The target is a DNA-directed RNA polymerase subunit from Bilateria.

Target sequence: MRQALVEPTVYGFVIAVTTIDNIGAGVIQPGRGFVLYPVKYKAIVFRPFKGEVVDAVVTQVNKVGLFTEIGPMSCFISRHSIPSEMEFDPNSNPPCYKTMDEDIVIQQDDEIRLKIVGTRVDKNDIFAIGSLMDDYLGLVS

Starting nanobody (VHH), numbered sequentially along the chain: QVQLVESGGGLVQPGRSLRLSCAASGYTRIIIMQAWYRQAPGKQRELVASILIDDEIDYADSVKGRFTISRDNGKNTVYLQMNSLKPEDTAVYYCNVYPKDYWGQGTQVTVSS

Modelled complex:
Amino acid sequence: MRQALVEPTVYGFVIAVTTIDNIGAGVIQPGRGFVLYPVKYKAIVFRPFKGEVVDAVVTQVNKVGLFTEIGPMSCFISRHSIPSEMEFDPNSNPPCYKTMDEDIVIQQDDEIRLKIVGTRVDKNDIFAIGSLMDDYLGLVS
Amino acid sequence: QVQLVESGGGLVQPGRSLRLSCAASGYTRIIIMQAWYRQAPGKQRELVASILIDDEIDYADSVKGRFTISRDNGKNTVYLQMNSLKPEDTAVYYCNVYPKDYWGQGTQVTVSS
Repeated sequence: MRQALVEPTVYGFVIAVTTIDNIGAGVIQPGRGFVLYPVKYKAIVFRPFKGEVVDAVVTQVNKVGLFTEIGPMSCFISRHSIPSEMEFDPNSNPPCYKTMDEDIVIQQDDEIRLKIVGTRVDKNDIFAIGSLMDDYLGLVS
Repeated sequence: QVQLVESGGGLVQPGRSLRLSCAASGYTRIIIMQAWYRQAPGKQRELVASILIDDEIDYADSVKGRFTISRDNGKNTVYLQMNSLKPEDTAVYYCNVYPKDYWGQGTQVTVSS
């Protein structure tokens, strides 16, 4: 069994299955060539909570905000949660948020430190809302 | 796997309308943002319109009042109604979905007499 399974659940992202408590009866999937087994298990899950400070990778930047991934969990940072000293530059390639006369530039593939200000669960998926509004937050390099 | 398929592009005269649609199949995550981008030859890709999970909508200044983004959450489909088209709107239009930053193959929109 692989040591890490990264799938969203209402409890978070499963990182490792530690115990298999029960394997139920198989259900043959006609025409699909496989069998479906219900399984009860215990797992280590990844689920950051409101108030935590975490590092994330920026995957998209546009005028509405920063789109990031905290490991398996997606985190959106609204433009209103980005310090006003950082302006969006749509003409750069790739687009970025940058300080006016500073060398600080946040763009796709950068690592940033953010604070989780909320989480939302829907359809057995979870995502976070983040902020860069404290002095120690932002580009990690 | 996950596929985003744009449709509705074409060649039209200035002042006319087109409606683009983008259907996502195989996508199982919460959709946080659906967006339309465009890229003209020799230009960088630019955000045209976006709609967030809380229904907040944003438009590029060059298309405000002419373009309207909308969606059907039951079908994981996003639309772009493009009215009063101008030659400057000529581009390949791309659908984008977040999380996981999926992109469609693009659909050509050409506005010329």

All structures and mutation effects described here come from computational prediction, not from measurement.

Owing to I30→A, in CDR1 of the binder, the predicted complex is neither stronger nor weaker than the starting one. I30 rests against target D122, D125 and F127, and its backbone forms a hydrogen bond with D125. Alanine keeps all of these contacts. Elsewhere, binder Y98 exchanges a hydrogen bond to the backbone of target C75 for one to target E69. A backbone hydrogen bond does not require a particular side chain, which may be why a methyl group suffices here. With no gain, the starting design is kept.

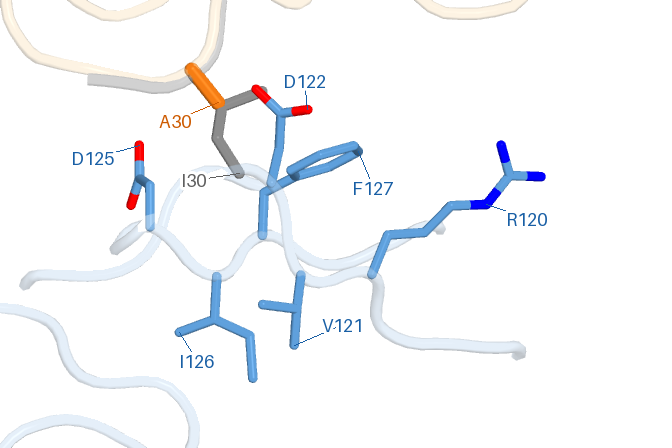
I30→A near target D122, D125 and F127, with the old side chain in gray, the new one in orange and target residues in blue. These views use one predicted model apiece and draw its polar contacts as dashes; the text goes by what most predictions agree on, which may be fewer bonds.

In comparison to the starting design, the binder carrying R29→A in CDR1 shows a predicted loss of affinity. R29 lies along target D125 and forms a salt bridge with its carboxylate, whereas alanine only grazes that residue. The mutation removes both a positive charge and a long aliphatic stem, so this mutant alone cannot show which matters more. R29 is retained.

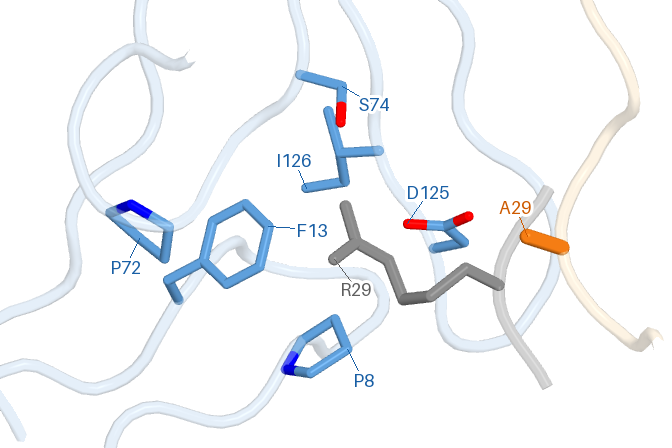
R29→A, shown with target F13, P72, S74, D125 and I126.

The predicted effect of I32→L on binding, again judged against the starting design, is a reduction. I32, in CDR1, touches target F76 and F127, aromatic residues on the target's strands. Leucine reaches F127 but not F76. Binder Y98 also loses its contact with target S74 and its hydrogen bond to the C75 backbone, and framework Q44 loses its hydrogen bond to the backbone of target S92. The two side chains are equally large and similarly hydrophobic, so shape is the likely cause: the β-branched isoleucine appears to fit this aromatic surface better. The mutation is discarded.

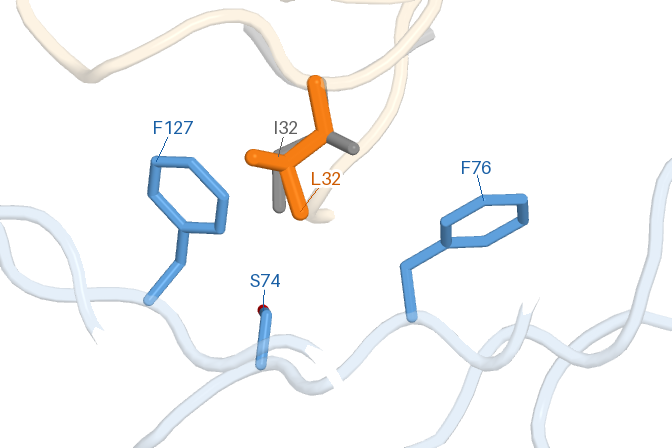
I32→L beside target S74, F76 and F127.

The model suggests that Y98→Q, in CDR3, leaves affinity higher than that of the starting design. The tyrosine lies against target F67 and S74 and hydrogen-bonds to the backbone of T68 and C75. Glutamine stays in touch with F67 but gives up the other contacts, instead lying against target Q60 and forming a hydrogen bond with it. New contacts also appear nearby: binder I32 meets F67, and binder K100 settles against target E69 in a salt bridge. An amide, which can both donate and accept hydrogen bonds, is a natural partner for Q60, and removing the bulky ring may let neighbouring residues seat more closely. This mutant becomes the best design so far.

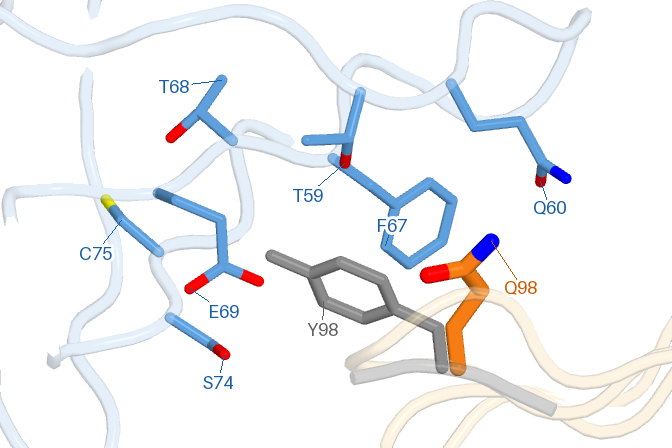
Y98→Q among target Q60, F67, T68, E69, S74 and C75.

With D58→S in CDR2, the modelled complex holds together about as well as the best design so far. In that design, D58 contacts target loop residues K63 and V64 and forms salt bridges with K63 and R79. Serine makes neither salt bridge and only brushes K63 and V64. Binder Q98 also loses its close packing with target Q60. The tolerance suggests that these charge pairs contribute little overall, as is common when charged groups can be solvated by water instead. The mutation is not carried forward.

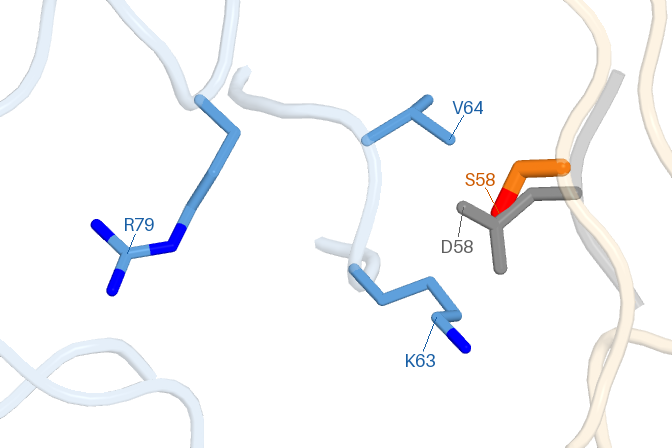
D58→S, shown with target K63, V64 and R79.

Relative to the best design so far, the binder carrying R29→L shows no change in predicted affinity. Leucine cannot form the arginine's salt bridge with target D125, but it still lies against that residue. The packing of binder Q98 with target Q60 is again lost. Since alanine at position 29 scarcely reaches D125 and is unfavorable, a side chain large enough to make contact seems to matter more than a positive charge. That inference is tentative, because the alanine mutant lacks Y98→Q. Arginine stays.

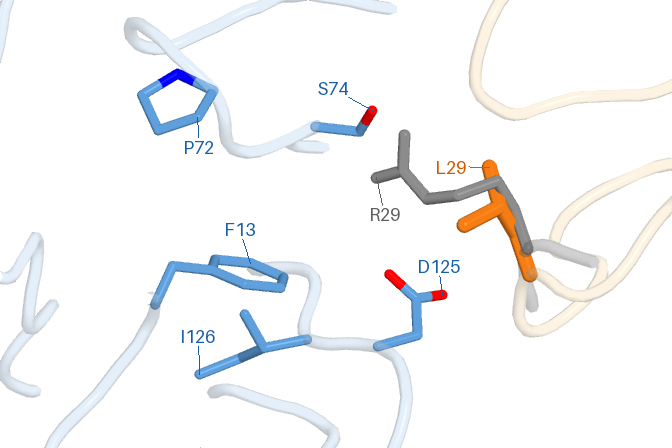
R29→L near target F13, P72, S74, D125 and I126.

Judged against the best design so far, the computed effect of D101→N on binding is an improvement. This CDR3 residue forms a hydrogen bond with target Q60 both before and after the mutation, so the contacts do not explain the gain. Asparagine is nearly the same shape as aspartate but carries no charge. It may be cheaper to desolvate, or better tolerated in a loop that also approaches the acidic target E69. The mutation joins Y98→Q in the best design so far.

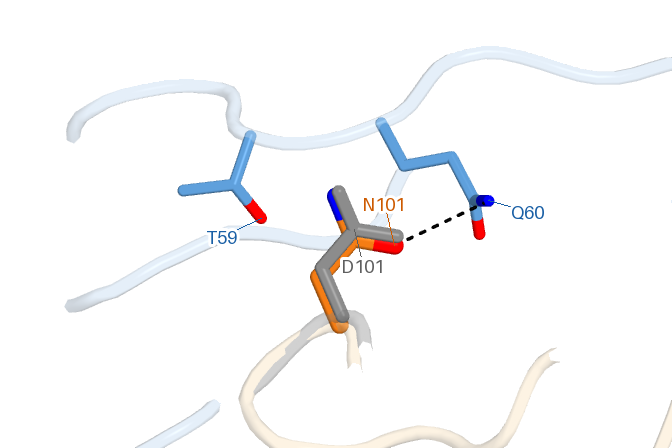
D101→N beside target T59 and Q60.

The model suggests that I53→Y, in CDR2, raises affinity above that of the best design so far. In that design, the isoleucine contacts only target F127. Tyrosine keeps this contact and extends to target F76 and I129. A large, flat ring is well suited to a patch of aromatic and aliphatic side chains, and the gain probably comes from covering more of this nonpolar surface. The best design so far now carries I53→Y/Y98→Q/D101→N.

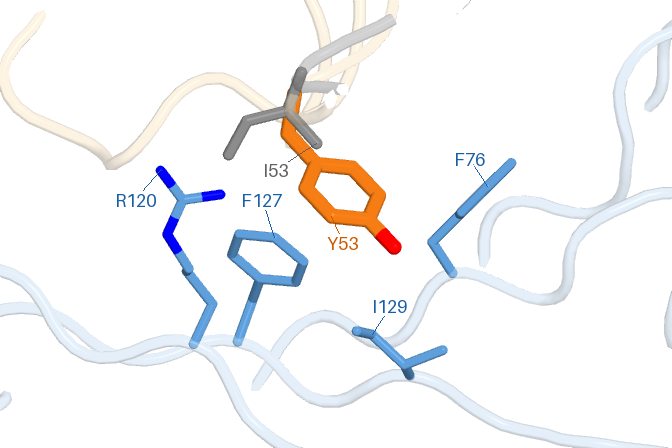
I53→Y, shown with target F76, R120, F127 and I129.

After D58→E, the complex is predicted to remain about as stable as the best design so far. In the current background, D58 contacts target K63 and V64 and has a salt bridge with K63 alone. The longer glutamate preserves these interactions and also pairs with target R79. The added salt bridge brings no evident benefit, in keeping with the tolerance of serine at this position. D58 is kept.

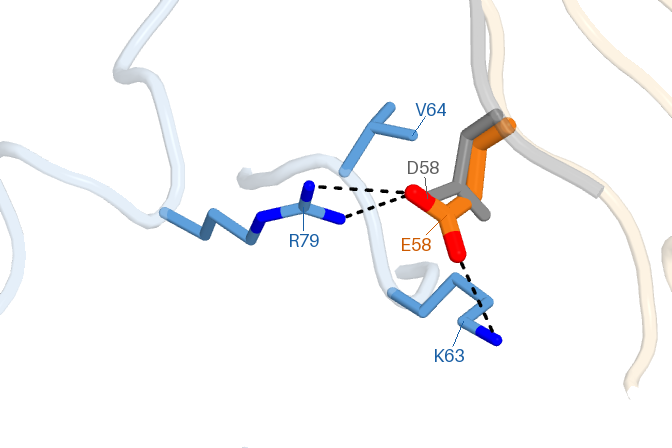
D58→E near target K63, V64 and R79.

Compared with the best design so far, the binder carrying N96→A shows essentially the same predicted affinity. N96, at the base of CDR3, forms a hydrogen bond with target Q60, while alanine has no consistent contact with the target. Q60 has other partners in the binder, including Y37 and Q98, which may make the bond from position 96 redundant. The mutation is not adopted.

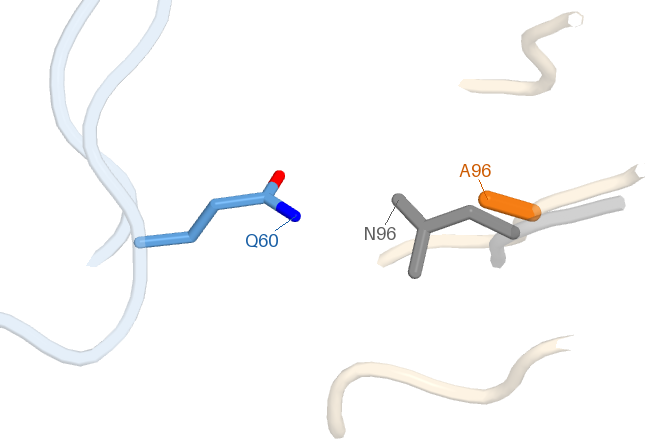
N96→A, shown with target Q60.

The modelled effect of M33→V on binding is a reduction from the best design so far. Both side chains contact target F67 from CDR1, and the differences appear in the binder's framework. Y37 loses its hydrogen bonds to target Q60 and N62, and Q44 loses its bond to the backbone of target S92. A long, flexible methionine can adapt to the face of an aromatic ring. The short, branched valine may reach that ring only if the binder shifts, which would disturb the framework contacts. M33 is retained.

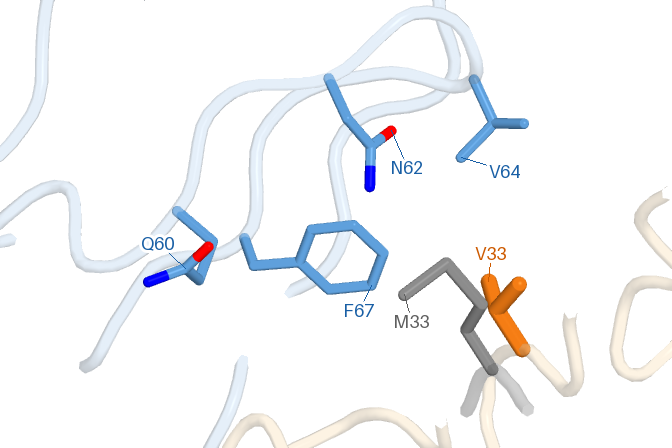
M33→V among target Q60, N62, V64 and F67.

The model suggests that N96→W leaves affinity where it is in the best design so far. Tryptophan gives up the asparagine's hydrogen bond to target Q60 and leans on target F67, while binder M33 gains contact with target V64. At the same time, binder Y37 and Q98 lose their hydrogen bonds to Q60, and binder Q44 loses its bond to the target S92 backbone. The added nonpolar contact may roughly offset the lost polar interactions. The result also cautions against attributing the M33→V outcome to the Y37–Q60 and Q44–S92 bonds alone, since both are lost here without penalty. The mutation is not kept.

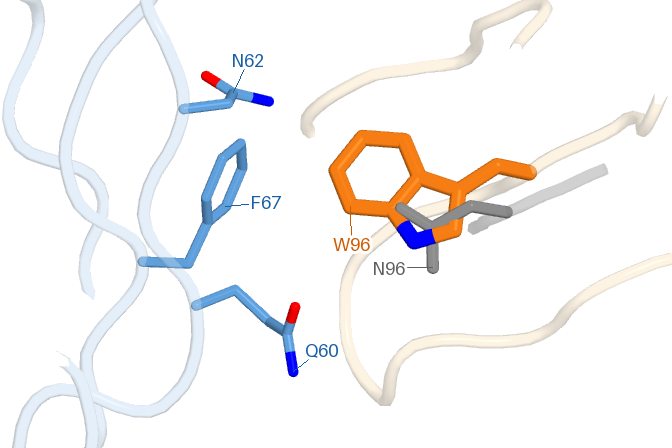
N96→W beside target Q60, N62 and F67.

With N96→L, the predicted complex stays about as strong as the best design so far. Leucine cannot reproduce the side-chain hydrogen bond to target Q60 and makes only glancing contact with it. Alanine, leucine and tryptophan span a wide range of sizes, and all are tolerated, so position 96 appears to contribute little that is specific to asparagine. N96 remains in place.

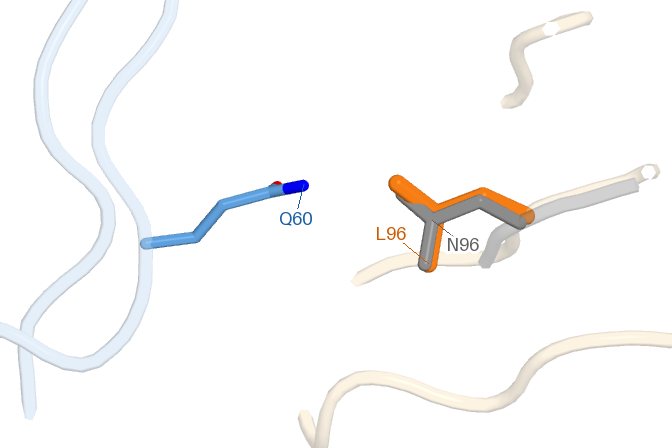
N96→L, shown with target Q60.

In comparison to the best design so far, the binder carrying E56→Q in CDR2 shows no change in computed affinity. E56 forms a hydrogen bond with target H80. Glutamine loses that bond and only skims target R79, and the salt bridge between binder D58 and target K63 also disappears. As with the mutations at position 58, the acidic side of CDR2 seems to gain little from its polar contacts with this basic part of the target. E56 is kept.

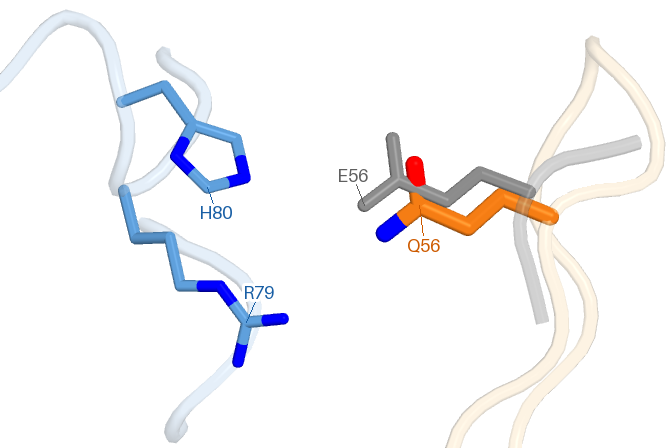
E56→Q near target R79 and H80.

The predicted effect of D58→N on binding, judged against the best design so far, is neutral. Asparagine loses the aspartate's packing and salt bridge with target K63, stays against V64 and forms a hydrogen bond with R79. Serine, glutamate and asparagine thus all behave much like aspartate, suggesting that a negative charge is dispensable here. Unlike the same exchange at position 101, this one brings no gain, and it is not adopted.

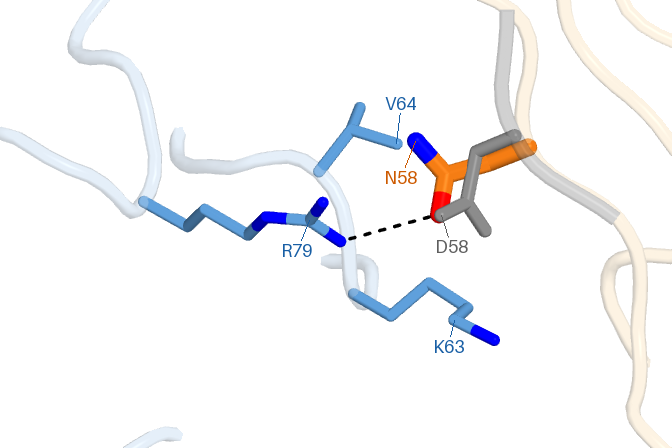
D58→N, shown with target K63, V64 and R79.

The best design overall carries I53→Y/Y98→Q/D101→N. It is predicted to bind far better than the starting design, and its interface is modelled with confidence. Each mutation improves the prediction when added singly, although N101 shows no steady target contact in the final model, leaving the basis of its contribution uncertain.

Final sequence: QVQLVESGGGLVQPGRSLRLSCAASGYTRIIIMQAWYRQAPGKQRELVASILYDDEIDYADSVKGRFTISRDNGKNTVYLQMNSLKPEDTAVYYCNVQPKNYWGQGTQVTVSS

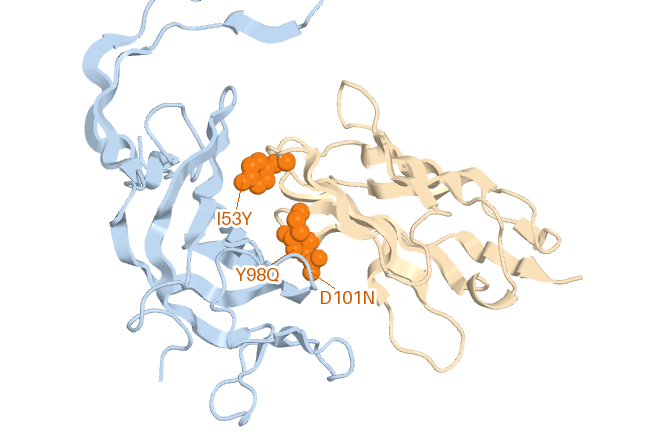
The final complex, with the target in pale blue, the binder in pale orange and the side chains that differ from the starting design as orange spheres.

For this target, the predictions favor close coverage of the hydrophobic strand surface formed by F67, F76, F127 and I129. On the binder, this means a β-branched isoleucine at position 32, a long, flexible methionine at 33 and an aromatic tyrosine at 53. Near target Q60 they favor neutral amides, with glutamine at binder position 98 and asparagine at 101, in an arrangement where binder K100 pairs with target E69 and framework Y37 hydrogen-bonds to target Q60 and N62. Binder position 29 appears to need enough bulk to lie against target D125, which either arginine or leucine supplies.

Binder positions 30, 56, 58 and 96 tolerate every substitution tested but gain from none, and adding a salt bridge to target R79 offers no predicted advantage. The changes to avoid are those that seem to compromise side-chain fit: truncating position 29 to alanine, moving the branch point at 32 with leucine, and shortening 33 to valine.